# Antibody substitutions against a helix-turn-helix protein

The target is a helix-turn-helix type 11 domain-containing protein from Gammaproteobacteria: MGNHAWVERDDLMIFFLCKFGVENSPLSKQEIADKIGVSLGSVSYRIGNFNAINGVGSATNFAKLSLKVHEQYSNFSIQKLKAIAFT

The starting antibody Fv, with heavy (HC) and light (LC) chains each numbered sequentially: VH: EVKLHQSGAELVNPGASVKISCKAPGYTFTGYLMEWVKQRPGHGLEWIGEILLIFGNTNYNEKFKDKATFTADTSSNTAYMQLSSLTSDDSAVYYCAKTTFRYWGQGTTVTVSS VL: DIELTQSPSSMYASLGERVTITCKASQDVRKYINWFQQKPGKSPKTLIYHNSKLMDGVPSRFSGSGSGQDYSLIISSLEFEDMGIYYCLQHEGLSSTFGGGTKLELK

Modelled complex:
């Protein structure tokens, strides 16, 4: 848990993991954590934001940025989202 | 209701360039693709390409990558498409669309004089 | 590019008739299909996005279904205002592509 200031590209990578799975990601969870500058636990917690938005799991709170990302990118295909999130 | 407003009709000479604008409503432009679409009279719809403003990513249909150039101005919430080296085949109605083709502009007619 | 074959290219139908327009993709498009209606002199209007999600203000007589390579737009009971040209689009691939269109005319 940190005081990291999340930005849209950070949440795009997390959104990709939530929507398409780690197996389809060009980066592992640890590599994403390193790229963002947070712990692996923070990545897992941030995935919880998107699960909460989707009504999955037990979390009911989520960041405003995560909701914006979910709203704006939900209809992107895996190929299109991969091309913008990990560059 | 979401409305995209495009610039007005253009009558241009062969070989010239034209720049079409597409203004999106609201105070945020970031986080979505602006799509560009061509429709010639009596023809179907043809995808030209797209731009994502927040990161500047562009993606062109191979047919149009030497014809069209996308730019944007996030301060005015406006996307642009420039068409170069115009020929009569470029005479068409051009549309912008956003939010994965859910909302459409009114169209901009480009007529290249013969 | 992923090609979309739209059928039929044109058709006549009667008021109240059930109308089905099909869109076949050259490969799996994972339900990234939109359907549009276009009236003469007007811009396209999105009816359905992501295969089956109805845009606000679109009558419930319109529906979309399908999976894999095979998708359909269905008008359950044709109304006079439904005349026009219908297009499908896939946006699964990096390049988006439109079907060739279906002109729907009153019989």
């Amino acid at each position: 848990m940190g005081n990291h200031a999340w930005v849209e590209r950070d949440d795009l990578m997390i959104f990709f993991l939530c929507k398409f799975g780690v197996e389809n990601s060009p980066l592992s969870k640890q590599e994403i954590a390193d790229k963002i500058g947070v712990s692996l636990g923070s990545v897992s917690y941030r995935i919880g934001n998107f699960n909460a938005i989707n009504g999955v799991g037990s979390a009911t709170n989520f960041a405003k940025l995560s909701l914006k990302v979910h709203e704006q990118y939900s209809n992107f295909s895996i190929q299109k989202l991969k091309a913008i999130a990990f560059t | 209701e979401v409305k995209l407003h495009q610039s007005g009709a253009e009558l241009v000479n062969p070989g010239a360039s034209v720049k079409i604008s597409c203004k999106a409503p609201g105070y945020t432009f970031t986080g979505y693709l602006m799509e560009w679409v061509k429709q010639r009279p009596g023809h179907g719809l043809e995808w030209i390409g797209e731009i994502l403003l927040i990161f500047g990513n562009t993606n062109y249909n191979e047919k149009f990558k030497d014809k069209a150039t996308f730019t944007a101005d996030t301060s005015s919430n406006t996307a642009y498409m420039q068409l170069s080296s115009l020929t009569s085949d470029d005479s068409a109605v051009y549309y912008c669309a956003k939010t994965t083709f859910r909302y459409w502009g009114q169209g901009t007619t480009v007529t290249v004089s013969s | 590019d992923i090609e979309l074959t739209q059928s039929p290219s044109s058709m006549y139908a009667s008021l109240g008739e059930r109308v089905t327009i099909t869109c076949k993709a050259s490969q799996d498009v994972r339900k990234y299909i939109n359907w549009f209606q276009q009236k003469p002199g007007k811009s396209p209007k999105t009816l359905i996005y992501h295969n089956s999600k109805l845009m606000d203000g679109v009558p419930s007589r319109f529906s979309g279904s399908g999976s894999g390579q095979d998708y359909s737009l269905i008008i359950s009971s044709l109304e006079f205002e439904d005349m026009g040209i219908y297009y499908c689009l896939q946006h699964e691939g990096l390049s988006s592509t439109f079907g060739g269109g279906t002109k729907l005319e009153l019989k």

All structures and binding outcomes here come from computation, not measurement.

## Mutant 1

HC Thr100 packs against the target's Asn75 and Phe76. LC Tyr32 rests on Phe76 and Ser77 and hydrogen-bonds to the Phe76 backbone. LC Gly93 grazes Gln79 and Lys80, and LC Leu94 lies against Gln79. With isoleucine, leucine, glutamate and proline in their respective places, is the antibody predicted to bind less well than the starting design?

Prediction: Yes, far less well. No reliable pose emerges. Leucine cannot make the tyrosine's hydrogen bond, but any of the substitutions could be responsible.

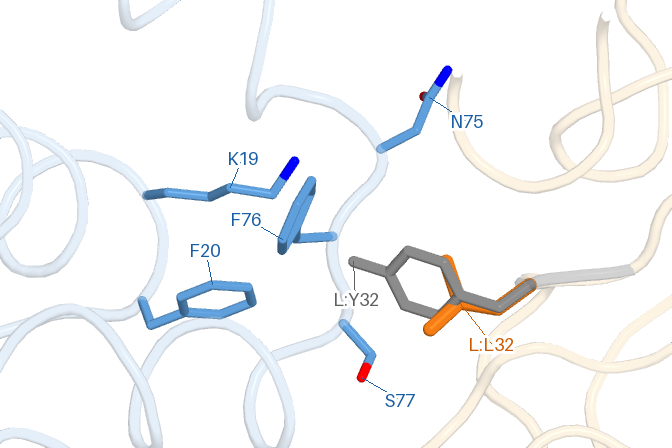
Leucine in place of LC Tyr32, overlaid on the earlier pose near Phe76 and Ser77, with the old side chain gray, the new one orange and the target blue. Dashes in these pictures mark polar contacts in a single prediction; the text goes by what most predictions agree on, which may be fewer bonds.

## Mutant 2

LC Gly93, in CDR-L3, only brushes the target's Gln79 and Lys80. Would serine alone in its place be expected to help or hurt the interaction?

Prediction: Neither, really. Serine just reaches Lys80. LC Tyr49 gains packing on Asn75 while LC Tyr32 loses its hydrogen bond, changes that may offset each other. The starting design stays.

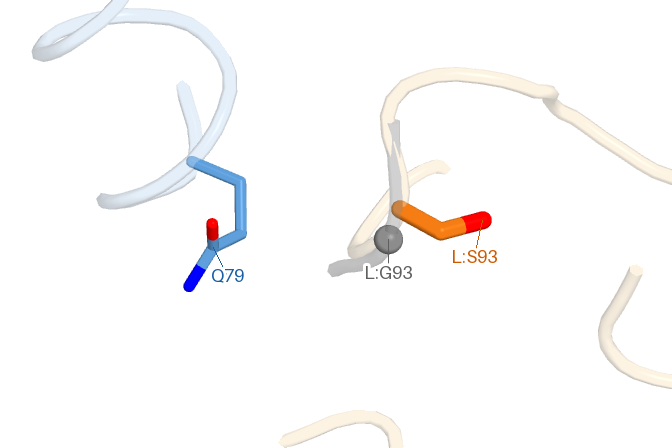
Serine in place of LC Gly93, with the target's Gln79.

## Mutant 3

HC Gly31 and HC Ile54 skim the target's Glu8 and Tyr73, the glycine also Gln72. HC Phe55 packs against Arg9 and Leu12, and the LC His91 backbone hydrogen-bonds to Ser77. Do serine, phenylalanine, glutamine and asparagine in their respective places render the modelled antibody less effective at binding?

Prediction: Yes, less effective. The complex cannot be placed with confidence. Losing the ring at HC 55 may matter, though it is not tested separately here.

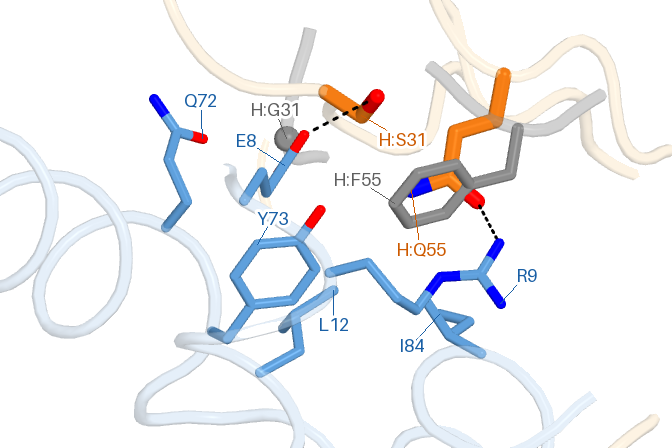
Glutamine in place of HC Phe55 and serine in place of HC Gly31, near Glu8, Arg9, Leu12 and Tyr73.

## Mutant 4

This mutant has tryptophan in place of HC Thr28, which makes no lasting contact, and histidine in place of HC Ile54, beside the target's Glu8 and Tyr73. Tyrosine replaces HC Phe55, on Arg9 and Leu12, and threonine replaces LC Tyr32, on Phe76 and Ser77. Is this bad news for predicted binding?

Prediction: Yes, very bad news. No dependable pose is found. Threonine is probably too short to take over from the tyrosine, but the cause remains open.

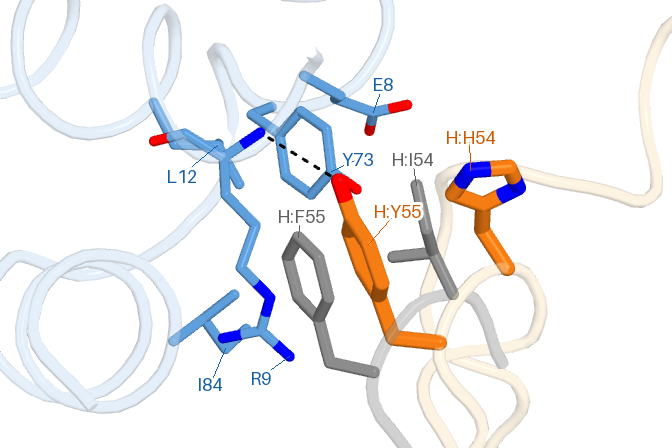
Tyrosine in place of HC Phe55 and histidine in place of HC Ile54, near Glu8, Arg9, Leu12 and Tyr73.

## Mutant 5

LC Glu92, in CDR-L3, hydrogen-bonds to the target's Ser77 through its own backbone. With tyrosine in its place, is the antibody predicted to bind less well than the best design so far?

Prediction: No, it binds better. Tyrosine keeps that bond and packs against Ser77, Ile78 and Gln79, so its broad ring probably covers surface that glutamate left unused. LC His50 gains a hydrogen bond to Asn75 and the LC Leu94 backbone one to Lys80, while LC His91 loses its bond to Ser77. LC Tyr92 is carried forward.

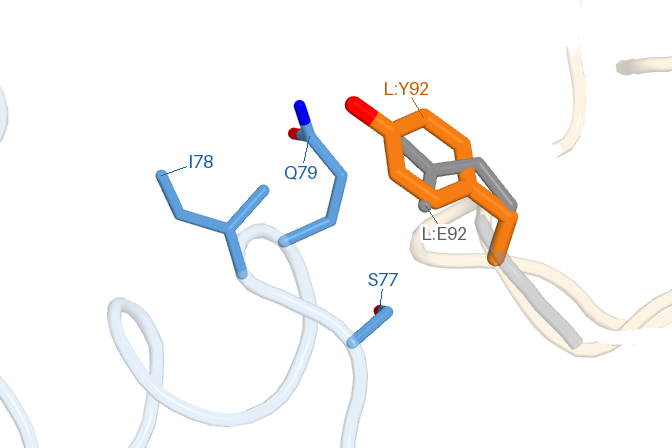
Tyrosine in place of LC Glu92, with Ser77, Ile78 and Gln79.

## Mutant 6

LC Ser96, also in CDR-L3, hydrogen-bonds to the target's Lys80. Would tyrosine in its place be expected to help or hurt?

Prediction: Hurt, badly. No convincing complex forms. Tyrosine also has a hydroxyl, but its ring likely crowds the lysine and holds that group too far out.

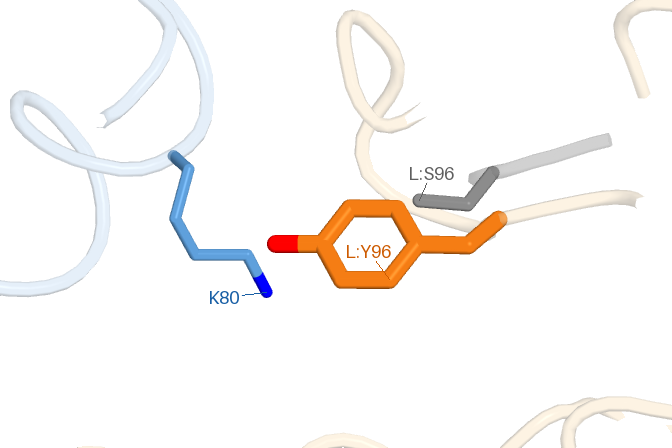
Tyrosine in place of LC Ser96, with Lys80.

## Mutant 7

HC Leu33, in CDR-H1, packs against the target's Phe76. Does arginine in its place render the modelled antibody less effective at binding?

Prediction: Yes, far less effective. The pose becomes unreliable. A long, charged side chain probably suits this hydrophobic contact poorly, especially with the positive Lys80 nearby.

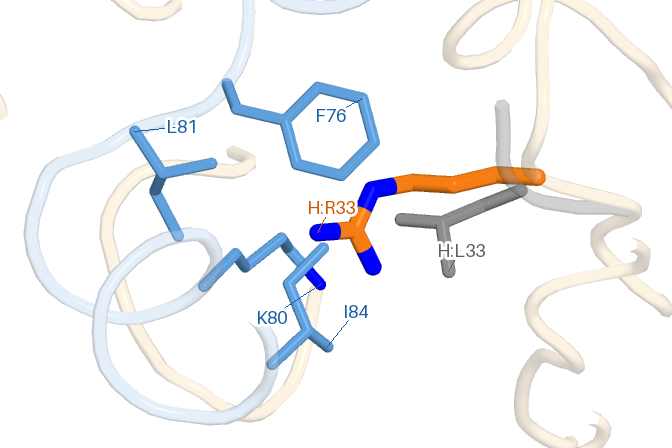
Arginine in place of HC Leu33, overlaid on the earlier pose near Phe76, Lys80, Leu81 and Ile84.

## Mutant 8

HC Leu33 rests on the target's Phe76 and HC Phe55 on Arg9. LC His91 now only grazes Asn75, Ser77 and Lys80, and LC Ser96 hydrogen-bonds to Lys80. Are tyrosine, tryptophan, leucine and aspartate in their respective places bad news for predicted binding?

Prediction: Yes, very bad news. No trustworthy pose results. Aspartate could in principle pair with Lys80, and the larger rings may crowd the interface, but their effects cannot be separated.

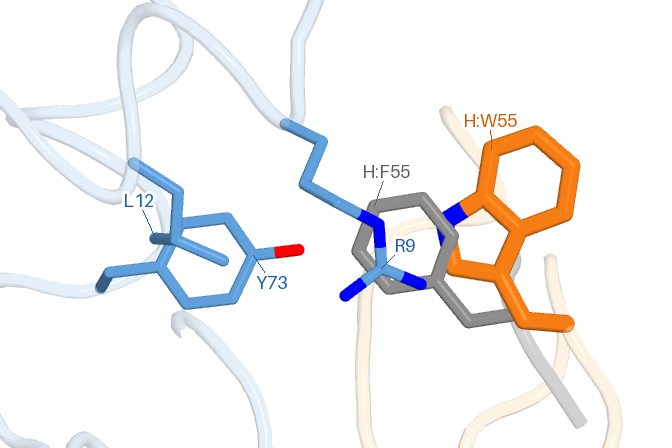
Tryptophan in place of HC Phe55, overlaid on the earlier pose near Arg9, Leu12 and Tyr73.

## Mutant 9

In the best design so far, the backbone of HC Gly31 hydrogen-bonds to the target's Tyr73. With isoleucine in its place, is the antibody predicted to bind less well?

Prediction: Yes, less well. Isoleucine packs against Glu8, Gln72 and Tyr73, but the hydrogen bond disappears. Glycine may allow a close backbone approach that is worth more than the added packing.

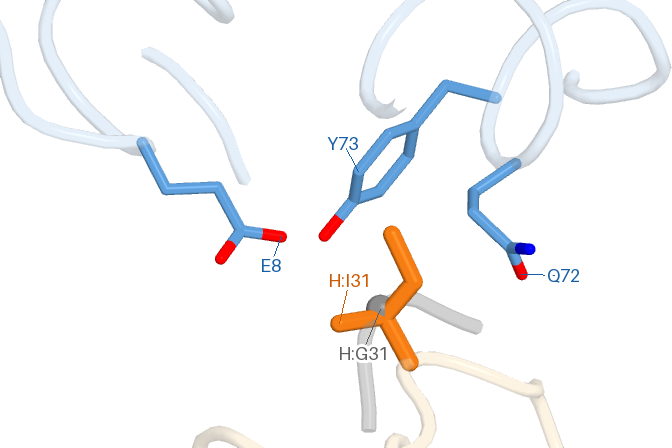
Isoleucine in place of HC Gly31, with Glu8, Gln72 and Tyr73.

## Mutant 10

HC Phe55, in CDR-H2, lies against the target's Arg9. Would histidine in its place be expected to help or hurt?

Prediction: Hurt, greatly. The antibody has no well-defined pose. Histidine is smaller and more polar, and likely a poorer packing partner for arginine. Mutants containing tyrosine or tryptophan here also fell behind, so a ring alone may not suffice, although those had other substitutions.

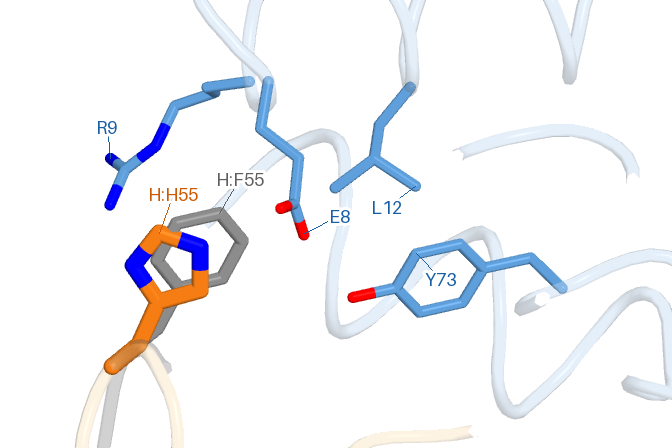
Histidine in place of HC Phe55, near Glu8, Arg9, Leu12 and Tyr73.

## Mutant 11

LC Tyr92 covers the target's Ser77, Ile78 and Gln79, and its backbone bonds to Ser77. Does methionine in its place render the modelled antibody less effective at binding?

Prediction: Yes, less effective. The backbone bond survives, but methionine packs only against Ile78. LC Leu94 gains packing on Gln79 and loses its bond to Lys80, while HC Thr100 and LC His50 lose theirs to Asn75. Together with the glutamate comparison, this suggests that a broad ring fits better than a flexible chain.

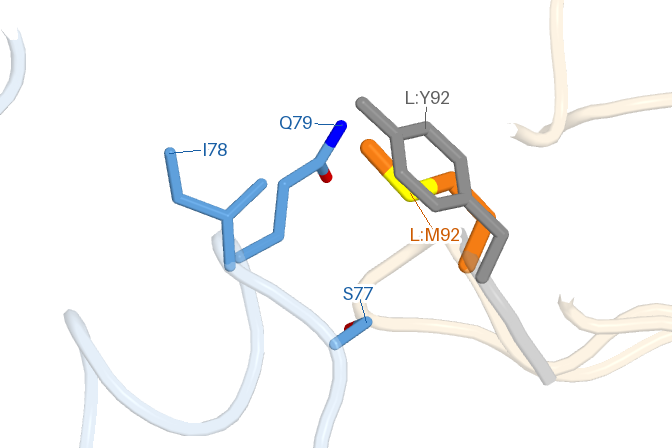
Methionine in place of LC Tyr92, with Ser77, Ile78 and Gln79.

## Mutant 12

HC Glu50, in CDR-H2, forms a salt bridge with the target's Lys80. Is glutamine in its place bad news for predicted binding?

Prediction: Yes, very bad news. No secure pose remains. Glutamine has nearly the same shape but is neutral, which points to the negative charge as the feature that matters.

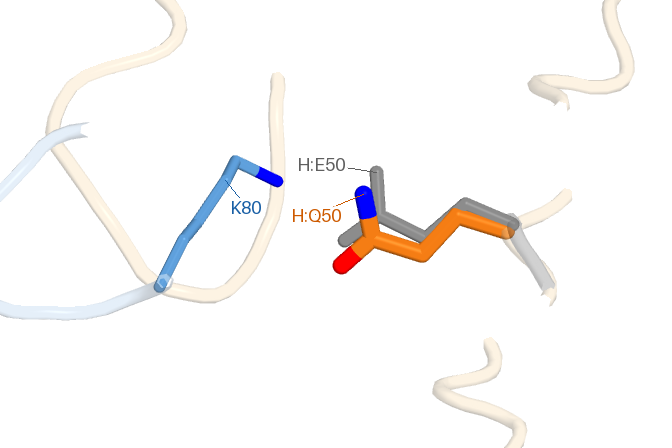
Glutamine in place of HC Glu50, overlaid on the earlier pose beside Lys80.

## Mutant 13

HC Tyr27 has no lasting contact, HC Tyr32 brushes the target's Gln72, HC Leu33 packs against Phe76, and HC Phe55 meets Arg9. With phenylalanine, tryptophan, aspartate and serine in their respective places, is the antibody predicted to bind less well than the best design so far?

Prediction: Yes, far less well. The pose is uncertain. Stripping hydrophobic side chains from HC 33 and HC 55 is a plausible cause, though neither substitution is isolated.

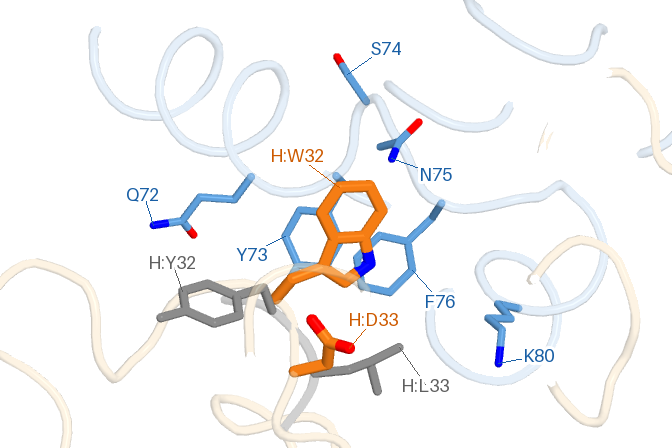
Tryptophan in place of HC Tyr32 and aspartate in place of HC Leu33, overlaid on the earlier pose near Gln72 and Phe76.

## Mutant 14

HC Thr30 skims the target's Lys68 and Gln72, HC Met34 and HC Thr58 make no persistent contact, and HC Thr100 packs against and hydrogen-bonds to Asn75. Would serine, isoleucine, alanine and asparagine in their respective places be expected to help or hurt?

Prediction: Neither, really. HC Ser30 hydrogen-bonds to Glu8 and Lys68, and through its backbone to Gln72. HC Asn100 keeps the packing on Asn75 but loses the bond, and the other new residues stay off the target. Gains and losses may cancel, and nothing is carried forward.

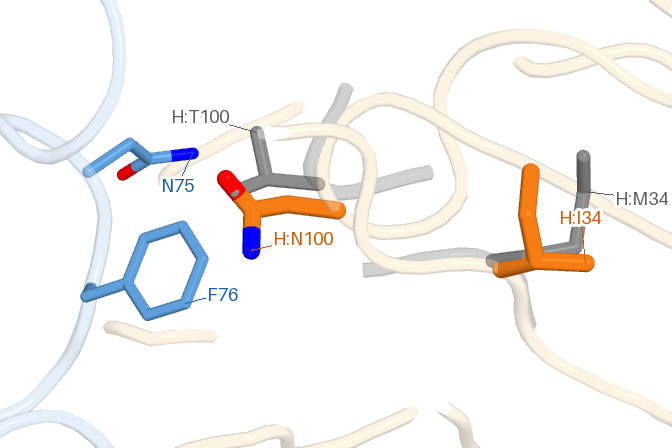
Asparagine in place of HC Thr100 and isoleucine in place of HC Met34, with Asn75 and Phe76.

## Mutant 15

HC Phe29 has no lasting contact. LC Tyr32 packs against the target's Phe76 and Ser77 and bonds to the Phe76 backbone. LC His91 grazes Asn75, Ser77 and Lys80, and LC Gly93 grazes Gln79 and Lys80. Do glutamine, histidine, asparagine and serine in their respective places render the modelled antibody less effective at binding?

Prediction: No, more effective. HC Gln29 packs against Gln72, to which the HC Gly31 backbone now hydrogen-bonds. LC His32 keeps only the Ser77 packing, and LC Asn91 and LC Ser93 touch lightly. LC Leu94 trades its bond to Lys80 for packing, and HC Thr100 and LC His50 lose their bonds to Asn75.

A closer fit around Gln72 may outweigh these losses, but no single substitution can be credited. All four are carried forward.

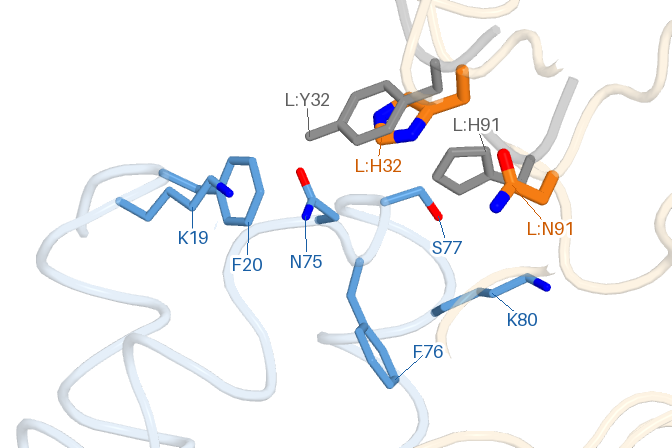
Histidine in place of LC Tyr32 and asparagine in place of LC His91, near Asn75, Phe76, Ser77 and Lys80.

## Mutant 16

HC Leu33 rests on the target's Phe76, and HC Asn57 skims Arg9, Ala83, Ile84 and Thr87. LC Asn91 and LC Ser93 brush Lys80, along with Ser77 and Gln79 respectively. Are aspartate at both HC positions, glutamine in place of LC Asn91 and threonine in place of LC Ser93 bad news for predicted binding?

Prediction: Yes, very bad news. No credible pose is found. A charge against Phe76 is the likeliest suspect, given the result with arginine alone, but the other substitutions may contribute.

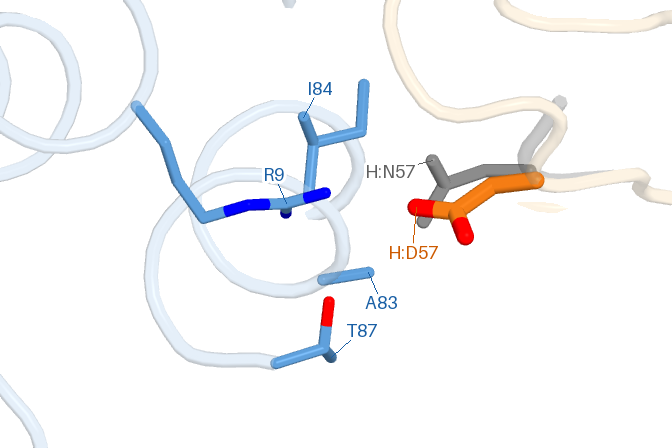
Aspartate in place of HC Asn57, overlaid on the earlier pose near Arg9, Ala83, Ile84 and Thr87.

## What the predictions favor

The best design overall is mutant 15, with HC Gln29 and LC His32, Asn91, Tyr92 and Ser93. It is predicted to bind far better than the starting design, with moderate confidence in its interface.

Its sequence: VH: EVKLHQSGAELVNPGASVKISCKAPGYTQTGYLMEWVKQRPGHGLEWIGEILLIFGNTNYNEKFKDKATFTADTSSNTAYMQLSSLTSDDSAVYYCAKTTFRYWGQGTTVTVSS VL: DIELTQSPSSMYASLGERVTITCKASQDVRKHINWFQQKPGKSPKTLIYHNSKLMDGVPSRFSGSGSGQDYSLIISSLEFEDMGIYYCLQNYSLSSTFGGGTKLELK

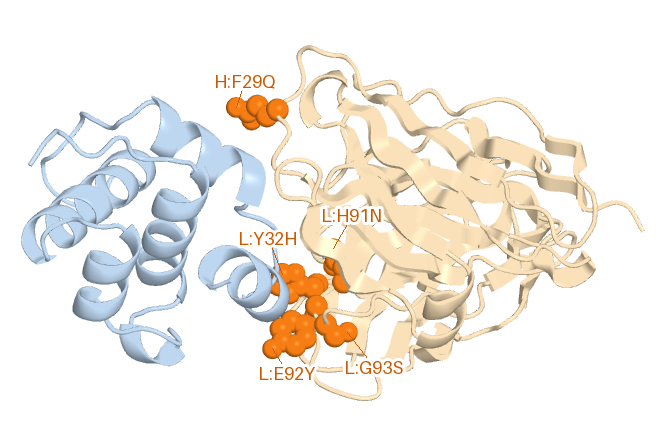
The final complex, with the target pale blue, the antibody pale orange and the side chains that differ from the start as orange spheres.

Around the target's Lys80, the predictions favor a negative charge at HC 50 and a small hydrogen-bonding side chain at LC 96. Phe76 suits hydrophobic leucine at HC 33, supported by HC Leu52, which also meets Ile84. The stretch from Ser77 to Gln79 favors the broad ring of LC Tyr92, and the patch at Glu8 and Arg9 favors phenylalanine at HC 55. Gln72 is met by HC Gln29 and the backbones of HC Thr30 and Gly31, with glycine preferred to isoleucine.

The predictions argue against neutralizing HC Glu50, putting a charge against Phe76, adding bulk at HC 31 or LC 96, and giving up the ring at LC 92 or the phenylalanine at HC 55.